# Side-chain recognition between a nanobody and a DUF5615 family PIN-like protein

The target is a DUF5615 family PIN-like protein from the Bacteroidota/Chlorobiota group.

Target sequence: MVRFLVDANLPKYFSFWSSDEYLHVSDLGTDLLDSQTWTYAKNNQLTIISKDSDFSARIINKEPPPKVIHVKIGNMKIGELYDFIGKRWEEILEMNTKCKLVKAYSDKILGVD

Starting nanobody (VHH), numbered sequentially along the chain: EVQLVESGGGLVQAGGSLRLSCAASGSISNAIVMGWYRQAPGKQRVVVASILDEDLTVYSNSVKGRFTISRDNAKNTVYLQMNSLKPEDTAVYYCWLKPSVLLDYWGQGTQVTVSS

Predicted starting complex, target first:
Amino acid sequence: MVRFLVDANLPKYFSFWSSDEYLHVSDLGTDLLDSQTWTYAKNNQLTIISKDSDFSARIINKEPPPKVIHVKIGNMKIGELYDFIGKRWEEILEMNTKCKLVKAYSDKILGVD
Amino acid sequence: EVQLVESGGGLVQAGGSLRLSCAASGSISNAIVMGWYRQAPGKQRVVVASILDEDLTVYSNSVKGRFTISRDNAKNTVYLQMNSLKPEDTAVYYCWLKPSVLLDYWGQGTQVTVSS
């Protein structure tokens, strides 16, 4: 069952979101506007994973679905992203079960209800 | 395994219309996405239109306003209504079905040729 929608600004081929729970926006076959990505995630009760602030700004005054995981790590090479996610991913996912928005920084993880 | 069979292609004059059909051998009602790709001579296969939910359709910029994707779940069929056709629309059109994250199915393709 799909639970997560990975935005285009994150890599598709990445071991932490390679299971059948993760759908990358490129799997939907076309360029999506942020509003279309949001609508799809809402309709399918997904959590959006993105580096873009648009989704985190959008969830502030809304109720899930969708939920948002905002990866706030700036410009990061693929190896650095792998190391960051590897250290934090379980913690991020646990917070996502409790919060509509998770902001994941290089040095901290913040949840917003 | 799902089989996809396209039909409705052919030769048409610029400004004309065609309706493509894609019959699936199994249910399409729970697919993650279904759509149409096309491949012009010497070019990569590119997306034309996708239907993600019953109400969420997405089109490439080159076909917006001219093409309409739709589906009939009872007939397990996807359609592409192509209006105001241009020579640039000449391509082999492929039906595409993604029933799950890890599975994709493709039709054999149907030729659309638009003469000037």

All structures and binding outcomes here are computed predictions, not experimental measurements.

## 1. Y59H

Y59H, in the binder's CDR2, is predicted to be neutral, and the starting design remains the parent sequence. Neither tyrosine nor histidine makes lasting contact with the target, which probably explains the tolerance.

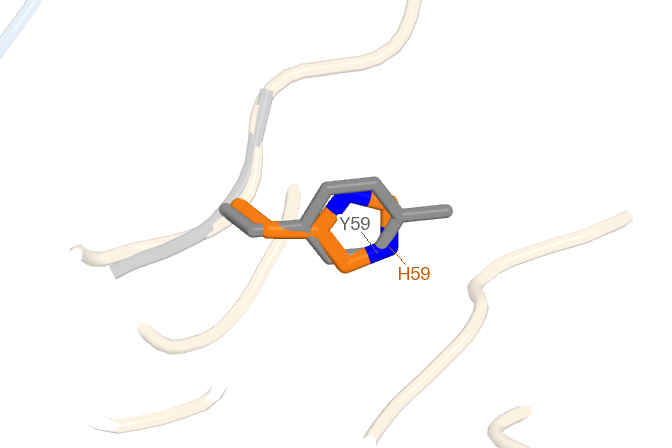
Y59H, with the old side chain in gray and the new in orange; target residues, blue in these close-ups, are too distant to appear. The close-ups each come from a single predicted structure, whose polar contacts are dashed; the discussion ignores those that don't recur across predictions.

## 2. W96T

The CDR3 edit W96T leaves the ranking essentially unchanged and is not retained. Binder Trp96 only grazes target Asp27, Leu28 and Gly29, and threonine keeps no steady contact. The large indole seems to contribute little in this setting.

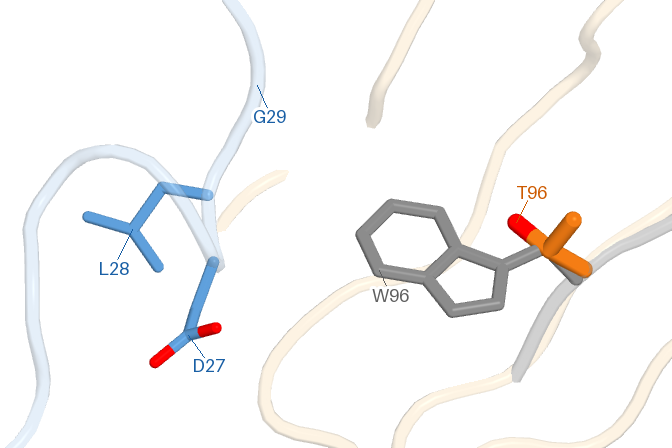
W96T beside target Asp27, Leu28 and Gly29.

## 3. D53L

With D53L in CDR2, the variant ranks far lower than the parent sequence. Binder Asp53 rests against target Tyr40 and hydrogen-bonds to Asn43 and Asn44. Leucine cannot form those bonds and may be too bulky for this polar spot. The variant has no reliable modelled placement.

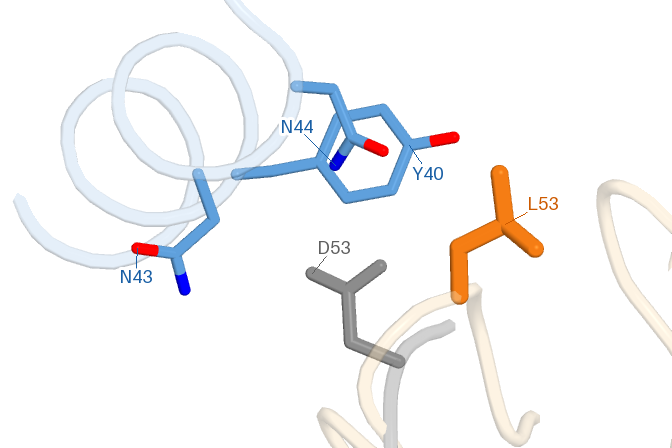
D53L with target Tyr40, Asn43 and Asn44.

## 4. D53Y

Tyrosine at the same binder position, D53Y, is predicted to be deleterious. Its hydroxyl can hydrogen-bond, but lies much farther from the backbone than the carboxylate that reaches the two target asparagines. Size is a plausible problem, although the pose is too uncertain to show it. Asp53 stays.

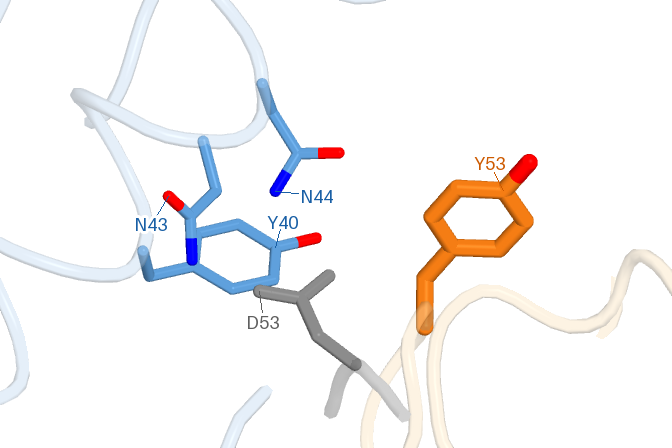
D53Y near target Tyr40, Asn43 and Asn44.

## 5. V58H

V58H, in CDR2, ranks far lower and is discarded. Binder Val58 makes a hydrophobic contact with Leu32 in a target loop. A larger, polar imidazole is presumably a poor partner for that leucine, and no dependable pose emerges.

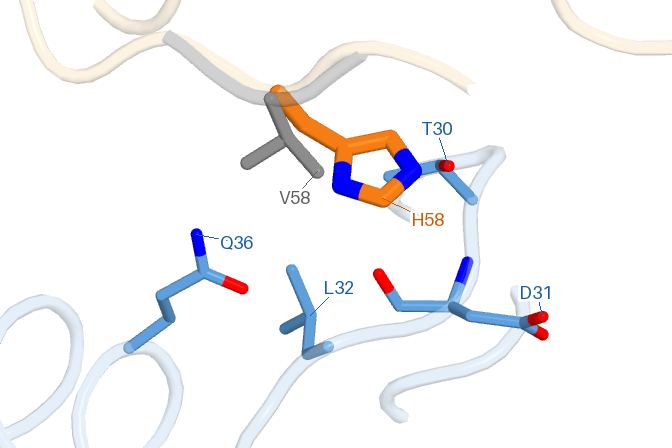
V58H laid onto the parent sequence's pose, with target Thr30, Asp31, Leu32 and Gln36.

## 6. V33H and L56E

Together, V33H in CDR1 and L56E in CDR2 are predicted to be strongly deleterious, so neither is kept. In the parent sequence, binder Val33 touches target Leu28, while binder Leu56 lies against Thr39 and Tyr40 on a target helix. Both edits put polar groups into nonpolar contacts, and the complex becomes uncertain. Their separate effects cannot be told apart.

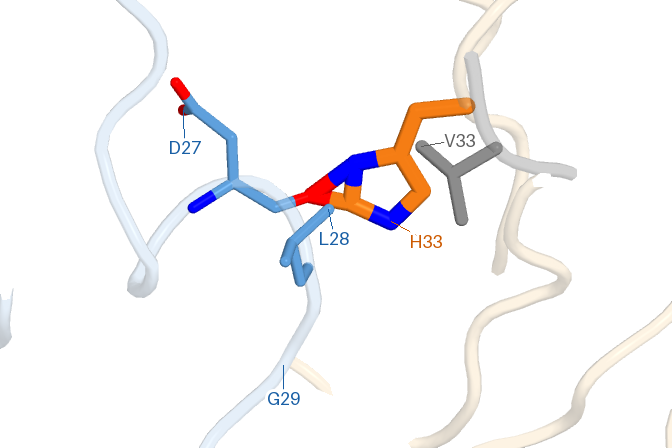
V33H, one of the two edits, beside target Asp27, Leu28 and Gly29.

## 7. L52V

Shortening a CDR2 side chain with L52V gives a variant that ranks far lower. Binder Leu52 bridges target Leu28 and Tyr40. Valine is also hydrophobic but probably lacks the reach to span both, and the nanobody is no longer placed with confidence.

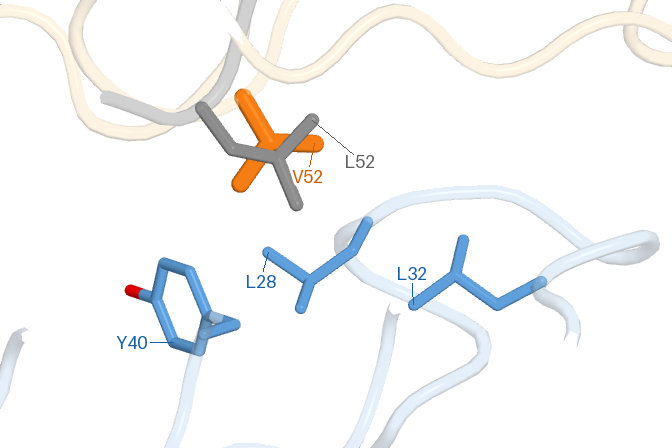
L52V among target Leu28, Leu32 and Tyr40.

## 8. D53S

The D53S variant ranks higher and becomes the parent sequence. Binder Ser53 has no steady target contact in this model, giving up aspartate's contact with Tyr40 and its bonds to Asn43 and Asn44. The contacts therefore do not explain the gain. Taken with leucine and tyrosine, the result suggests that a small polar residue suits the position and that charge is unnecessary.

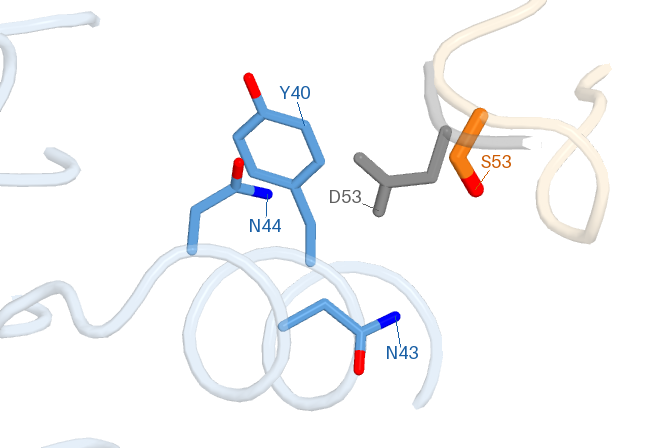
D53S with target Tyr40, Asn43 and Asn44.

## 9. V33L

V33L, in CDR1, is predicted to be strongly deleterious, and Val33 is retained. Leucine preserves the hydrophobic character of the binder's contact with target Leu28, yet yields no trustworthy pose. The space there may be too tight for anything larger than valine.

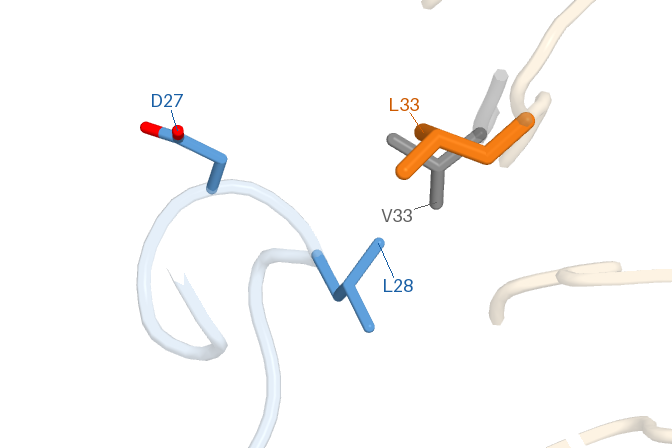
V33L next to target Asp27 and Leu28.

## 10. S50T and L102F

The combination of S50T in CDR2 and L102F in CDR3 is predicted to be beneficial, and both edits enter the parent sequence. Binder Ser50 hydrogen-bonds to the backbone of target Leu28, whereas threonine leans against target Thr30. Binder Leu102 only brushes target Ser18 and Asp20, while the broader phenylalanine ring settles against Ser19 and Asp20 in that loop.

Binder Tyr37 also gains a hydrogen bond to the backbone of target Gly29. This variant alone cannot assign the improvement to either edit.

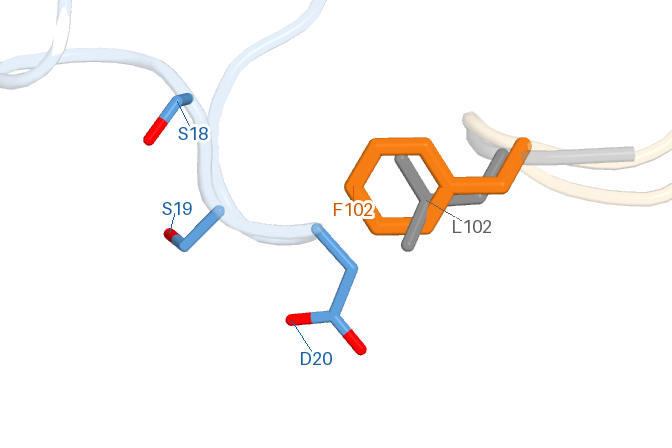
L102F, one of the two edits, with target Ser18, Ser19 and Asp20.

## 11. L52Y

L52Y, in CDR2, ranks higher and is carried forward. Binder Tyr52 keeps leucine's contacts with target Leu28 and Tyr40, reaches Leu32 as well, and hydrogen-bonds to the Leu28 backbone. Tyrosine offers both a wide ring and a hydroxyl, which seems to suit a hydrophobic patch bordered by available backbone. The loss with valine likewise suggests that reach matters here.

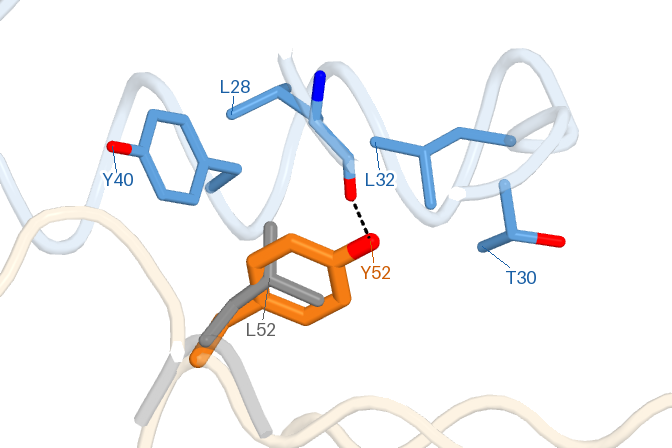
L52Y among target Leu28, Thr30, Leu32 and Tyr40.

## 12. V101Q and F102M

A variant with the CDR3 edits V101Q and F102M ranks far lower, leaving the parent sequence unchanged. Binder Gln101 trades valine's contact with target Asp20 for a hydrogen bond to the backbone of Tyr22. Flexible Met102 loses the hold that phenylalanine has on target Ser19 and Asp20. The new bond apparently cannot offset the lost packing, though either edit could be responsible.

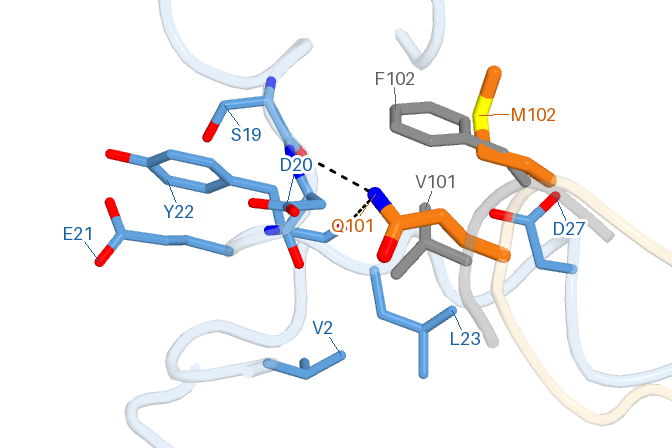
V101Q and F102M, with target residues including Ser19, Asp20 and Tyr22.

## 13. V101F

On its own, V101F is predicted to be strongly deleterious and is dropped. Binder Val101 sits against target Asp20, whereas the phenylalanine variant finds no convincing pose. A compact side chain may be needed at this point in CDR3.

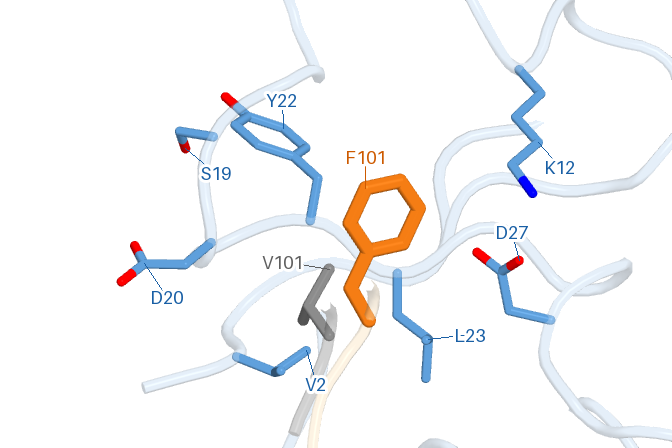
V101F, with target residues including Asp20, Tyr22 and Leu23.

## 14. F102V

F102V, at the neighboring binder position, ranks lower, so phenylalanine stays. Valine makes only marginal contact with target Asp20, where the ring covers both Ser19 and Asp20. Leucine and methionine also make little or no contact, suggesting that a broad, flat side chain fits this loop best.

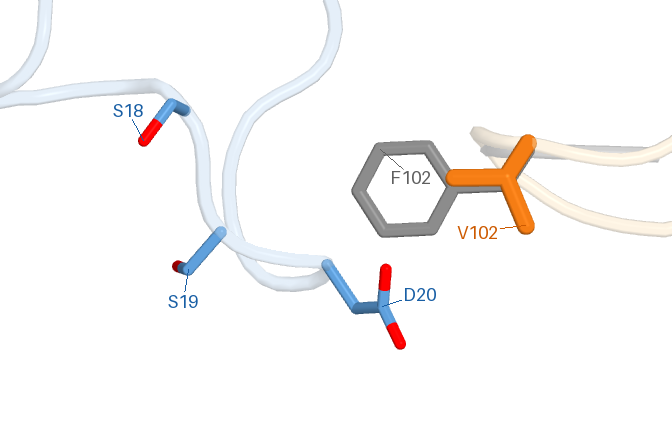
F102V beside target Ser18, Ser19 and Asp20.

## 15. T50S

The CDR2 reversion T50S is predicted to be neutral, and the parent sequence keeps threonine. Binder Thr50 now only skims target Leu28, Gly29 and Thr30, while serine hydrogen-bonds to Thr30, including its backbone. Binder Val47 gains contact with target Gly29, and binder Val58 with Leu32 and Gln36.

These extra contacts bring no clear advantage. The result points to L102F as the likelier source of the gain in variant 10, although Tyr52 has since changed the surroundings.

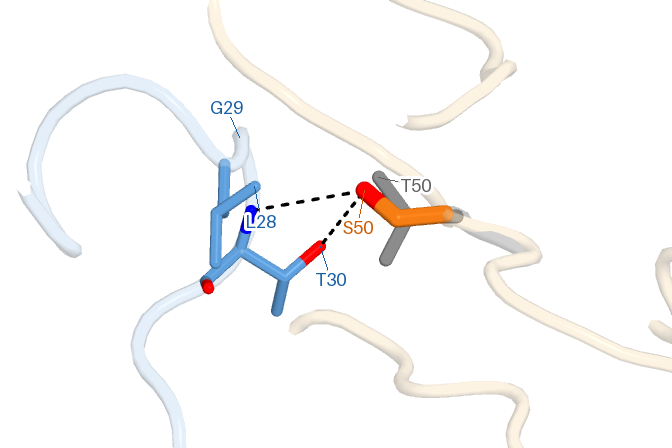
T50S with target Leu28, Gly29 and Thr30.

## 16. L56V

With L56V in CDR2, the variant ranks far lower and is set aside. Binder Leu56 lies along Gln36, Thr39 and Tyr40 of the target helix, but valine makes only glancing contact with Thr39 and Asn43. Hydrogen bonds vanish elsewhere too: from the binder's Ile32 backbone to target Tyr40, and from binder Ser53 and Asp55 to target Asn43. Leucine's length appears to seat the surrounding loops against the helix.

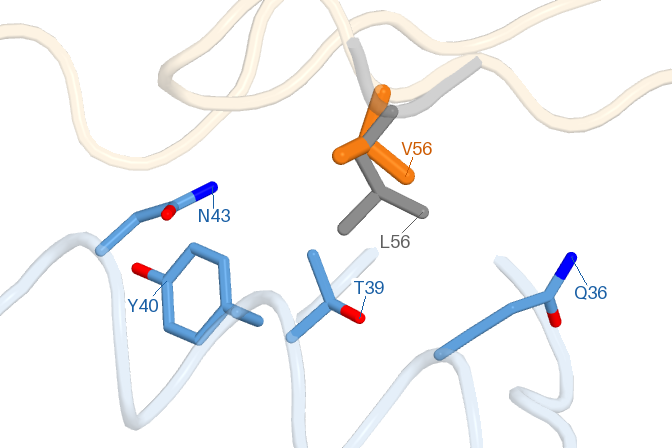
L56V against target Gln36, Thr39, Tyr40 and Asn43.

## 17. L56H

L56H is predicted to be strongly deleterious, and the binder keeps Leu56. Histidine is longer than valine, but its rigid, polar ring probably cannot reproduce leucine's fit against target Gln36, Thr39 and Tyr40. The pose is too uncertain to confirm this.

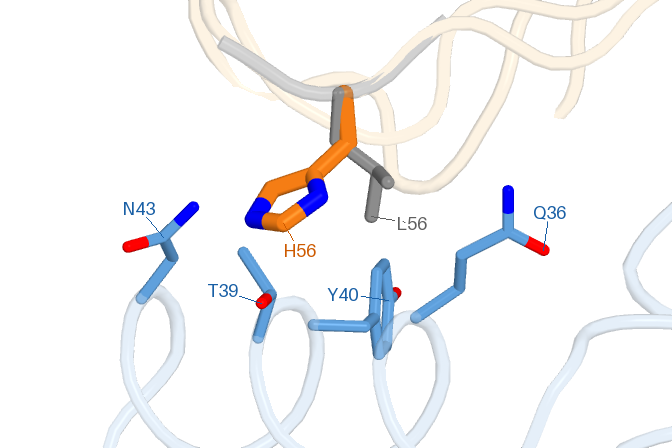
L56H laid onto the parent sequence's pose, with target Gln36, Thr39, Tyr40 and Asn43.

## What the predictions favor

The best design is variant 11, which carries S50T, L52Y, D53S and L102F. It ranks far higher than the starting nanobody and has a confidently predicted interface.

Final sequence: EVQLVESGGGLVQAGGSLRLSCAASGSISNAIVMGWYRQAPGKQRVVVATIYSEDLTVYSNSVKGRFTISRDNAKNTVYLQMNSLKPEDTAVYYCWLKPSVFLDYWGQGTQVTVSS

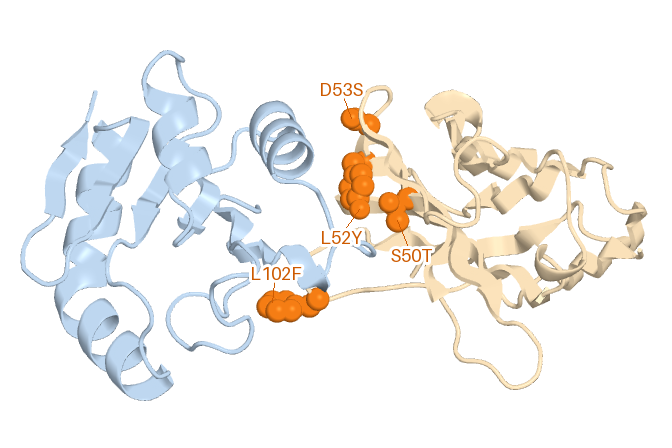
The final complex, with the target in pale blue, the binder in pale orange and side chains that differ from the start as orange spheres.

The predictions favor close hydrophobic packing around target Leu28, Leu32 and Tyr40. Binder position 52 does best with tyrosine, which touches all three and bonds to the backbone. Leucine is preferred at binder position 56 against the helix, and compact valines at 33 and 58, beside target Leu28 and Thr30 in the final model.

At the polar edge, a small side chain is favored at binder position 53, where serine joins Asp55 in bonding to target Asn43. In CDR3, the preferred pair is Val101 against target Asp20 and aromatic Phe102 over Ser19 and Asp20. Binder positions 50, 59 and 96 tolerate the individual swaps tried.

The changes to avoid are shortening binder residues 52, 56 or 102 to valine, enlarging 33, 53 or 101, and placing histidine at 56 or 58. Even among hydrophobic side chains, the predictions are sensitive to size and shape.